# A nanobody against a glutaredoxin family protein

The target is a glutaredoxin family protein from Planctomycetota, possibly a single domain of it, and the binder is a nanobody of 125 residues. Nothing here is measured in a laboratory: both the structures and the effect of each swap are computed.

Target sequence: MLGFGRSAGRQVEVFSREGCHLCEEVLATLARYRRRHRLEITVHDINSNPVWLENYHDKIPVVRIDGRDRFFGQVDEVLLRRVLDPGS

Starting nanobody: QVQLVESGGGSVQAGGSLRLSCAASGSTSSIKNMGWFRQAPGKEREGVAALQTDTGIKYYANSVKGRFTVSLDNAKNTVYLQMNSLKPEDTALYYCAAWDTNTQSLKPSRDIAYWGQGTQVTVSA

Predicted starting complex, target first:
């Protein structure tokens, strides 16, 4: 039955800034899925990049999974689990 | 009392790779973050990469994103910095650091509770 191991690691990027309480909540949510789905979670400070600041200042937190922006403002955990399924 | 011991520095040609290690010992249970800072000649010490030890959340300086990876082996209390695609501007003294405050970004060096002695990385053109 266990012919296949855990899925390959998933790259998760969170665009954030200091003082962003919604960003903190999203990071806490993602951390709960870290071990099961082998999430590699990286935070980007949008203030450190003018292009990010212009594009994301009114959209943070932005959650990018494997190179695609998937969530803005908050994370729906039902949708998150679908995105993290091995077949996604 | 935490002691940090770096290793893995050296000389490499541009485009090459190095892996730094930092073993932590002593009273490590209060450490919430571990990471790497560097100081090039004539420049201030800057944060390079860090991670939160309990969540695994990682932070990188813009200049190293996509080239450097920070990781932690909790069983060995050891943080690593894998440095790929090295450039001459990466030449610096690299310091392991540990601190007990929760942060979402690379913090200025004055908030750091513990420092290693540093390990030299030299990248020739």
């Amino acid at each position: 039955m266990l012919g296949f191991g855990r899925s390959a690691g998933r790259q998760v990027e969170v665009f954030s800034r200091e003082g962003c309480h919604l960003c903190e909540e999203v990071l806490a949510t993602l951390a709960r899925y870290r071990r099961r789905h082998r999430l590699e979670i990286t935070v980007h400070d949008i203030n450190s990049n003018p292009v990010w600041l212009e594009n994301y200042h009114d959209k943070i937190p932005v959650v990018r999974i494997d190179g695609r922006d998937r969530f803005f403002g908050q994370v729906d955990e039902v949708l998150l689990r679908r995105v993290l399924d091995p077949g996604s | 009392q935490v002691q940090l011991v770096e290793s893995g520095g050296g000389s490499v040609q541009a485009g090459g790779s190095l892996r730094l290690s930092c073993a932590a010992s002593g009273s490590t249970s209060s450490i919430k973050n571990m990471g790497w800072f560097r100081q090039a000649p004539g420049k201030e010490r800057e944060g390079v990469a860090a991670l939160q030890t309990d969540t695994g959340i990682k932070y990188y300086a813009n200049s190293v994103k996509g080239r450097f990876t920070v990781s932690l082996d909790n069983a060995k209390n050891t943080v690593y910095l894998q440095m790929n695609s090295l450039k001459p501007e990466d030449t610096a003294l690299y310091y392991c650091a540990a601190w007990d405050t929760n942060t979402q970004s690379l913090k200025p060096s004055r908030d750091i509770a513990y420092w290693g002695q540093g390990t030299q990385v030299t990248v020739s053109a």

Residues are numbered sequentially along each chain, without an antibody numbering scheme.

The starting design lays its CDR2 along a target strand. The binder's K58 forms backbone hydrogen bonds with the target's I41 and V43, as paired strands do in a sheet, and a salt bridge with its E40. Beside it, I57 rests against target L27 and I41, Y59 against target V43, and framework residue Y60 against target T42.

At one end of this stretch, the binder's T55 sits on the target's helical A31 and makes a backbone hydrogen bond to its R34. At the other, framework N62 hydrogen bonds to target S48, while K65 bonds to target H44 and leans on both that residue and W52.

Each variant is compared with the best design so far, the incumbent. Swaps always refer to binder residues.

## T55->E

Swapping T55->E in CDR2 is predicted to be severely damaging. The threonine nestles against target A31 and bonds through its backbone to target R34, whereas the glutamate variant cannot be placed reliably on the target at all. A long, charged side chain probably suits the small nonpolar alanine poorly, even with an arginine nearby. The starting design remains the incumbent.

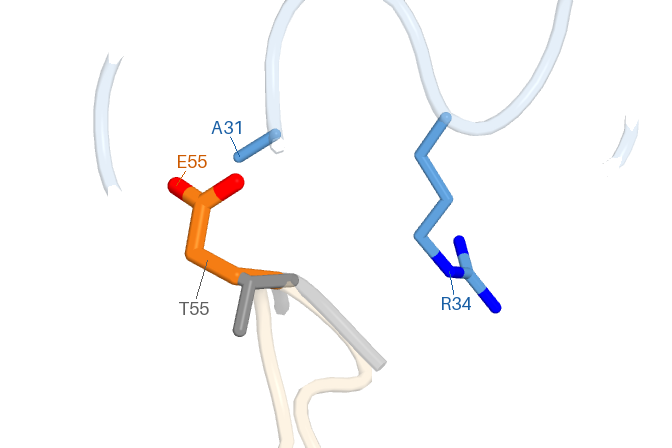
T55->E beside target A31 and R34, with the old side chain in gray, the new one in orange and target residues in blue. Each close-up shows one of several predicted models, with close polar atoms joined by dashes; some don't hold up in repeat predictions, and the text doesn't count them.

## D54->P

D54->P is predicted to be tolerated, with no real gain. The aspartate only grazes target R34, and the proline has no lasting contact. Neither the negative charge nor backbone freedom seems important at this CDR2 position. The swap is not kept.

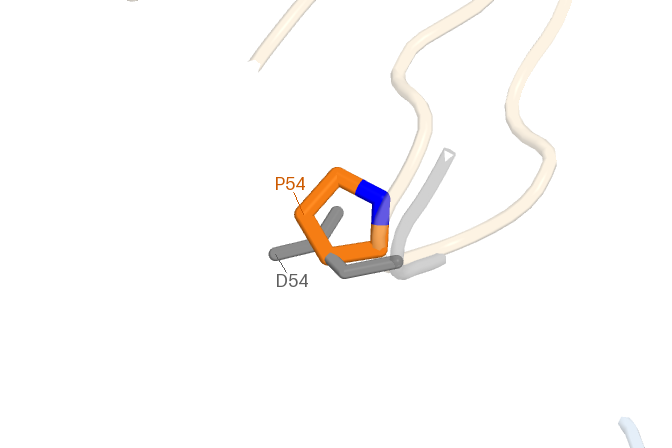
D54->P, with no target residue close enough to be drawn.

## G56->D

With G56->D, computed binding stays about level. Like the glycine, the aspartate merely brushes the target's R34 and I41, forming no salt bridge with the arginine. The binder's K58 also loses its salt bridge to target E40, which suggests that this pairing is not decisive. Glycine stays.

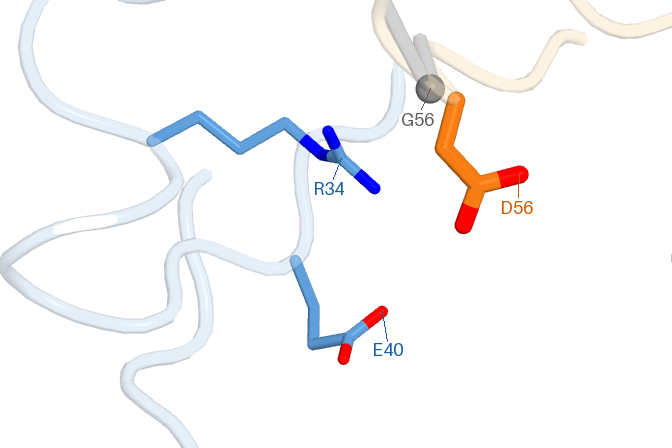
G56->D near target R34 and E40.

## Q52->R

The Q52->R variant is expected to be a much stronger binder. The CDR2 glutamine has no consistent partner, but the longer, positively charged arginine forms a salt bridge with E24 on the target's helix. CDR3 engages as well, with Q104 gaining hydrogen bonds to the target's S16, E18 and C20. The new ion pair plausibly steadies the binder where CDR3 can reach this loop. The variant becomes the incumbent.

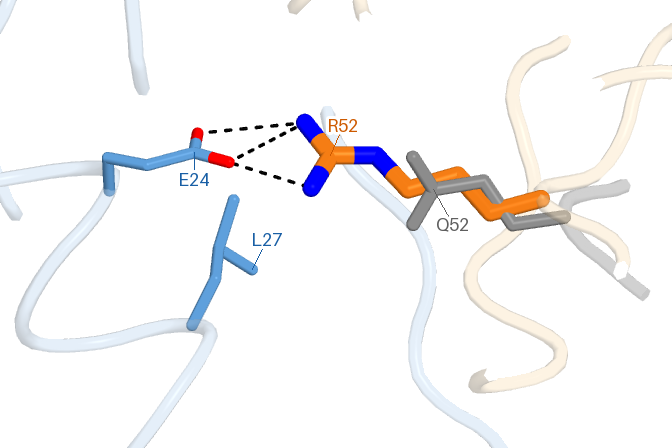
Q52->R with target E24 and L27.

## S105->G

Computed binding goes down with S105->G. In the incumbent, this CDR3 serine hydrogen bonds to target E18, through its backbone as well as its side chain, and lies against target D45. Glycine holds none of these contacts. Removing a hydroxyl well suited to a carboxylate, and perhaps loosening the loop, would account for the loss. Serine is retained.

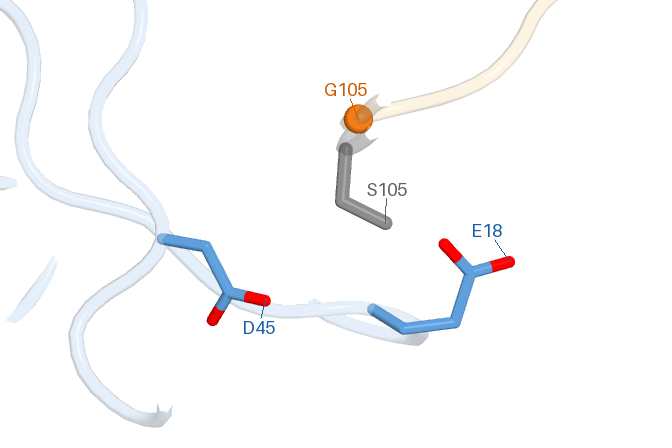
S105->G with target E18 and D45.

## I57->L

I57->L is predicted to be highly damaging. Leucine keeps the isoleucine's contacts with target L27 and I41 and even adds V43, while the binder's Q104 loses its bond to the backbone of target C20. These changes hardly explain so large a drop. Isoleucine branches closer to the backbone and favors strand conformations, which may matter next to the paired K58. The swap is discarded.

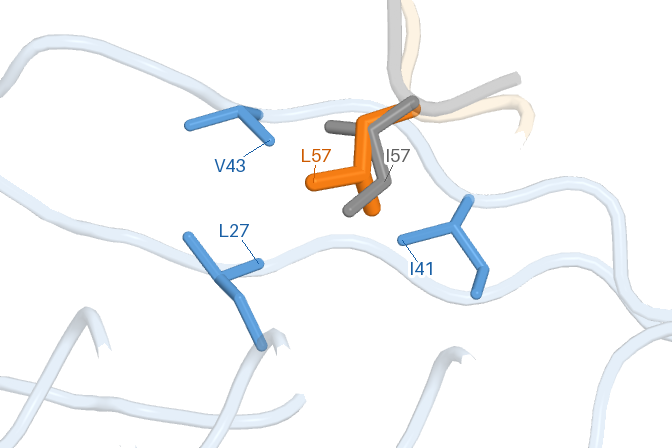
I57->L among target L27, I41 and V43.

## T101->N and Q104->F

Together, the CDR3 swaps T101->N and Q104->F give what is expected to be a far weaker binder. Position 101 stays off the target either way. Q104 hydrogen bonds to the target's S16, E18, C20 and E24 and rests on its R17; phenylalanine instead lies against target E24 and L27.

The binder shifts, R52 loses its salt bridge to target E24, and S105 leaves target D45. A nonpolar ring in a polar network is the likely cause, although the paired swaps cannot be separated. Neither is carried forward.

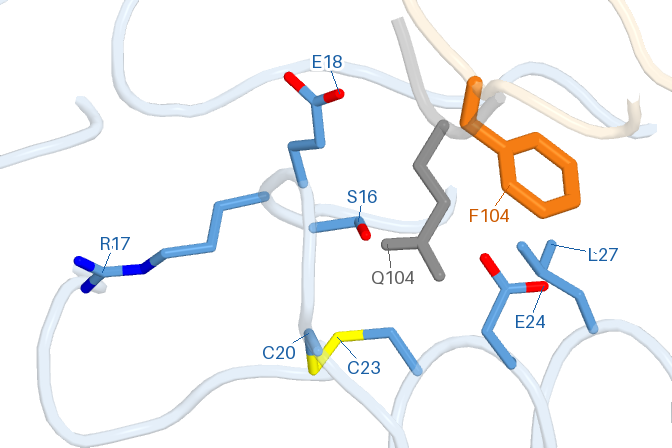
Q104->F with target S16, R17, E18, C20, E24 and L27 among the residues shown.

## G56->L

G56->L is predicted to be advantageous. Where glycine only skims the target's R34 and I41, leucine settles against R34. Arginine has a hydrocarbon stem beneath its charged tip, and a nonpolar neighbor may exploit that surface in a way the aspartate did not. The incumbent now carries R52 and L56.

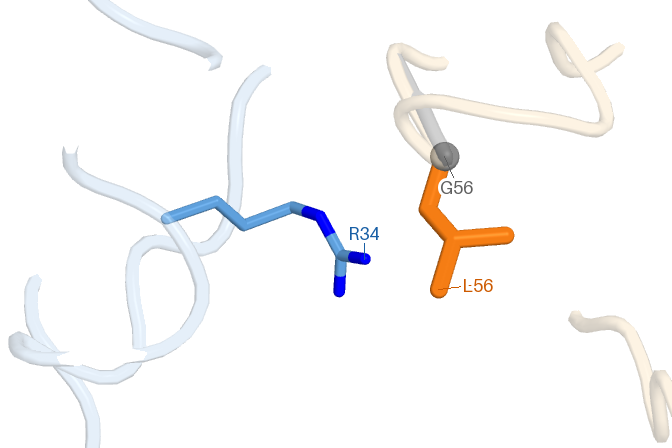
G56->L against target R34.

## T103->V and A113->D

Computed binding goes up when T103->V and A113->D are made together in CDR3. The threonine's faint contact with target E18 disappears with valine, and position 113 makes no steady contact before or after. The contacts therefore do not explain the gain, and neither swap can be credited alone. Both join the incumbent.

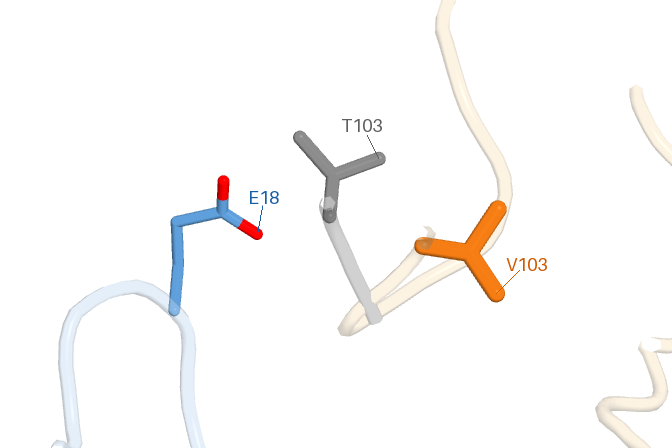
T103->V near target E18.

## K107->R

K107->R leaves computed binding essentially unchanged. Lysine and arginine alike only just reach target E18 from this CDR3 position. The charge is conserved and no salt bridge forms, so the interface appears to gain nothing. The incumbent keeps its lysine.

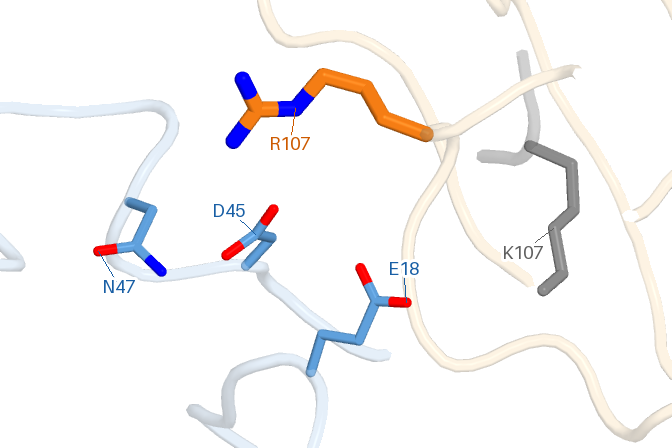
K107->R near target E18, D45 and N47.

## R52->H

The R52->H variant is expected to be a much weaker binder. Histidine, shorter and mostly uncharged at neutral pH, loses the salt bridge to target E24 and finds no substitute. Elsewhere, Q104 stops resting on target E18 and E24, and N62 loses a hydrogen bond to target S48. The arginine seems to support contacts beyond its own, and it stays.

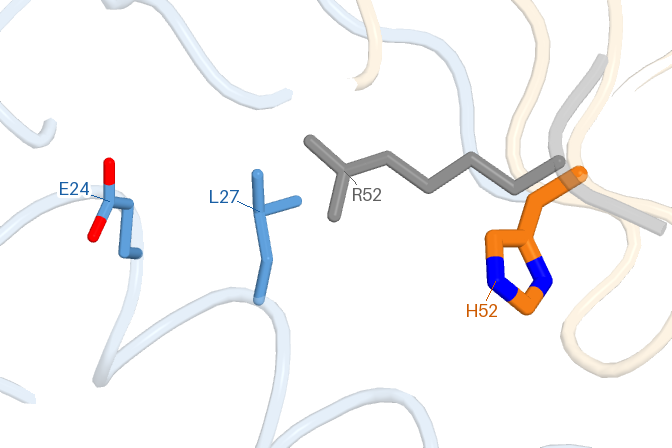
R52->H with target E24 and L27.

## L56->A

L56->A is predicted to be tolerated. Alanine still rests on target R34, and although the binder's S105 loses contact with target D45, the overall result is about the same. A methyl group appears to supply most of what this position needs. With no clear gain, L56 remains.

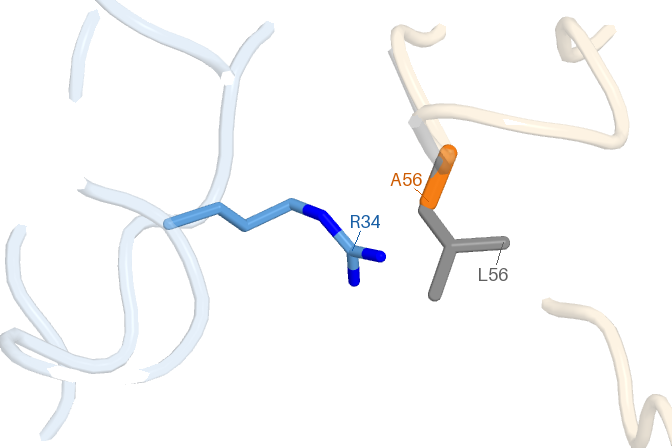
L56->A against target R34.

## Q104->G

With Q104->G, computed binding goes down. In this incumbent, the glutamine lies against target E18 and E24 and hydrogen bonds to E24 and the backbone of target G19. Glycine makes only glancing contact with the target's E24 and V43, and S105 comes away from target D45. The amide probably serves as a link between the target's loop and helix. Q104 is kept.

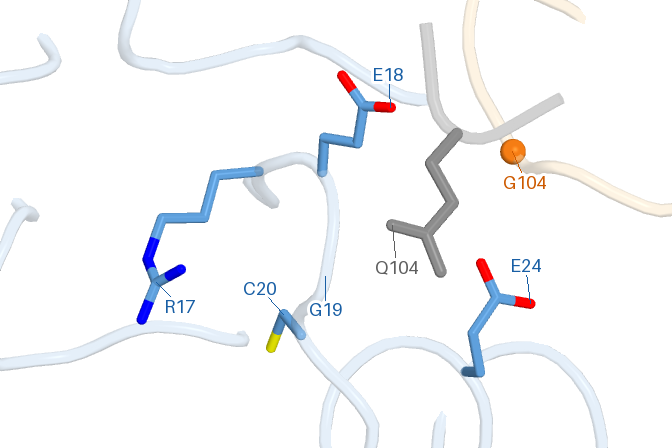
Q104->G with target R17, E18, G19, C20 and E24.

## D54->W

D54->W is predicted to be damaging. The aspartate's marginal contact with target R34 is lost, and tryptophan gains nothing in return. Since proline loses the same contact without penalty, the contacts do not explain the decline. The bulky ring may disturb the CDR2 turn. The incumbent is unchanged.

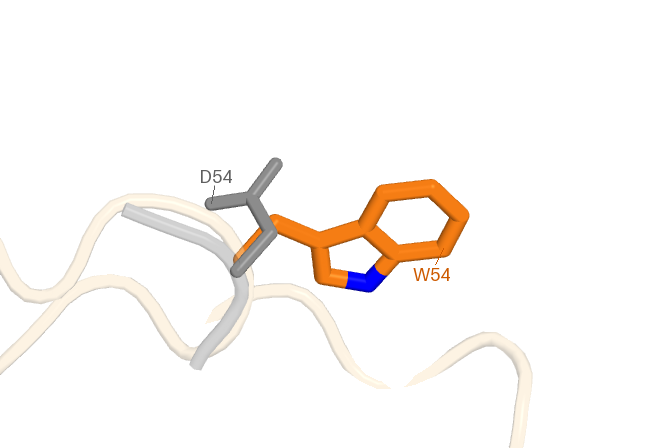
D54->W, with no target residue near enough to be shown.

## L56->P and I57->L

Combining L56->P and I57->L is expected to give a far weaker binder. In the incumbent, L56 covers target R34 and I57 sits on target L27 and I41; the variant has no dependable docked position. Proline could distort the backbone leading into the paired strand, but I57->L alone was already very costly, so the proline's share is unknown. Both swaps are dropped.

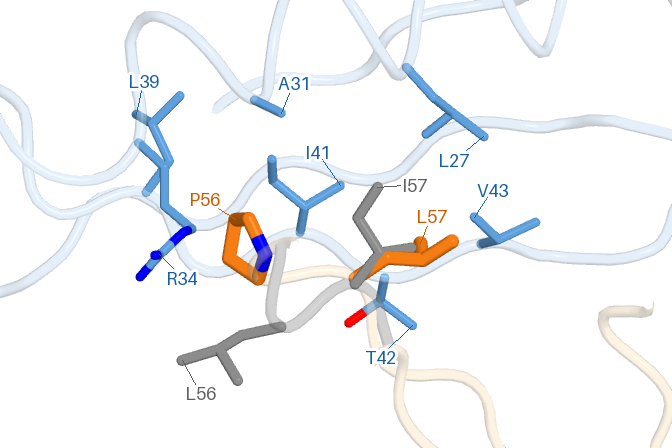
L56->P and I57->L laid onto the earlier design's pose, near target L27, A31, R34, I41 and V43.

## V103->E

Computed binding goes down with V103->E. Valine has no steady contact, but glutamate puts a negative charge close to the target's E18. Repulsion is the likely cause, and it seems to outweigh contacts gained elsewhere: K65 against target W52, and Q104 bonded to the backbone of target C20. Valine stays.

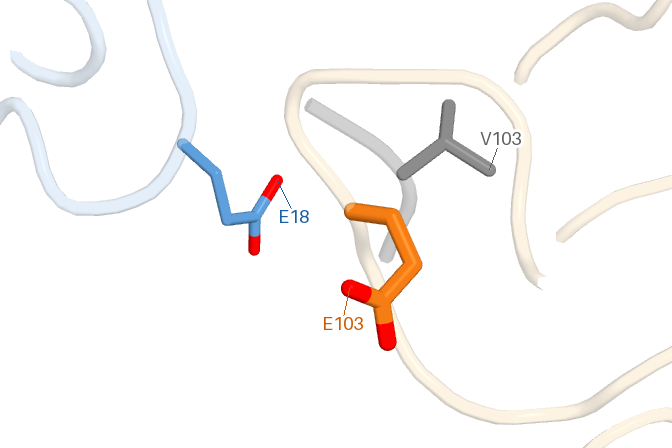
V103->E near target E18.

## I57->L with L56, V103 and D113 in place

On the present incumbent, I57->L is predicted to be severely damaging. As before, leucine touches target V43 in addition to the isoleucine's partners, L27 and I41. The same result in a second background suggests that side-chain shape counts for more here than the range of residues touched. I57 is retained.

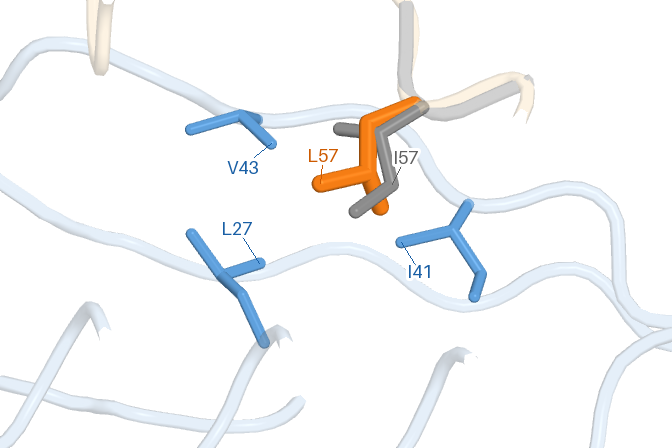
I57->L with target L27, I41 and V43.

## N102->P

The N102->P variant is expected to be a stronger binder. Neither residue holds a contact with the target, and S105 actually loses its contact with target D45, so the contacts offer no explanation. Proline may stiffen CDR3 in a shape that presents Q104 and S105 well. This variant becomes the incumbent.

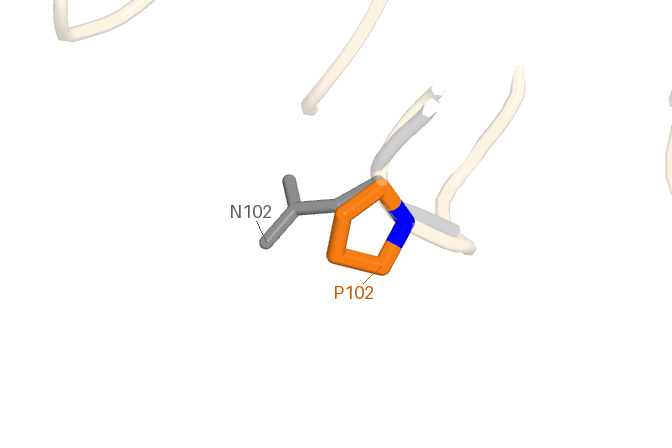
N102->P, with no target residue within drawing range.

## R52->G

R52->G sends computed binding sharply down. Without a side chain, position 52 loses the salt bridge to target E24 and has no stable contact left. Glutamine, histidine and glycine all fall well short of arginine, pointing to a need for both reach and positive charge. R52 stays.

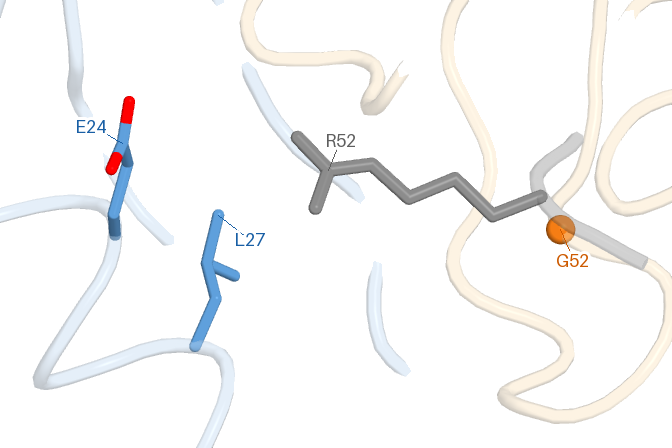
R52->G with target E24 and L27.

## The resulting design

The best design carries Q52->R, G56->L, N102->P, T103->V and A113->D. It is predicted to bind far more strongly than the start, and its interface is modelled with confidence.

Final nanobody: QVQLVESGGGSVQAGGSLRLSCAASGSTSSIKNMGWFRQAPGKEREGVAALRTDTLIKYYANSVKGRFTVSLDNAKNTVYLQMNSLKPEDTALYYCAAWDTPVQSLKPSRDIDYWGQGTQVTVSA

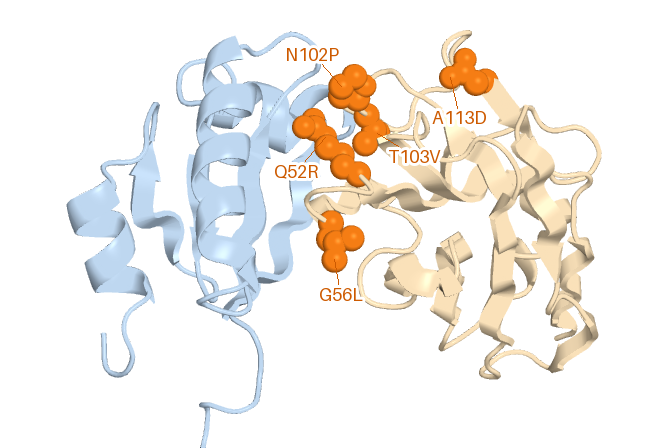
The whole final complex, with the target in pale blue, the binder in pale orange and the side chains that differ from the start as orange spheres.

## What the target wants from a binder

The predictions favor a binder that pairs its backbone with the target strand at I41 and V43 and reaches across to the neighboring helix and loop. K58 provides the pairing, with Y59, Y60, N62 and K65 contacting the target's V43, T42, S48 and H44, respectively. None of these binder residues was varied, so their side-chain preferences are untested.

The clearest predicted preferences lie in CDR2: arginine at 52 to meet target E24, isoleucine at 57 against target L27 and I41, and threonine over glutamate at 55 beside target A31. Position 56 favors a nonpolar side chain on target R34, with alanine serving about as well as leucine.

In CDR3, the predictions favor hydrogen-bonding side chains: glutamine at 104 for target G19 and E24, and serine at 105 for target E18. Proline at 102 helps without touching the target, as does the combination of V103 and D113.

They disfavor short or uncharged replacements at 52, tryptophan at 54, leucine at 57, glycine at 104 or 105, and a negative charge at 103 facing target E18. Phenylalanine at 104 and proline at 56 are also suspect, though each was tried only alongside another swap.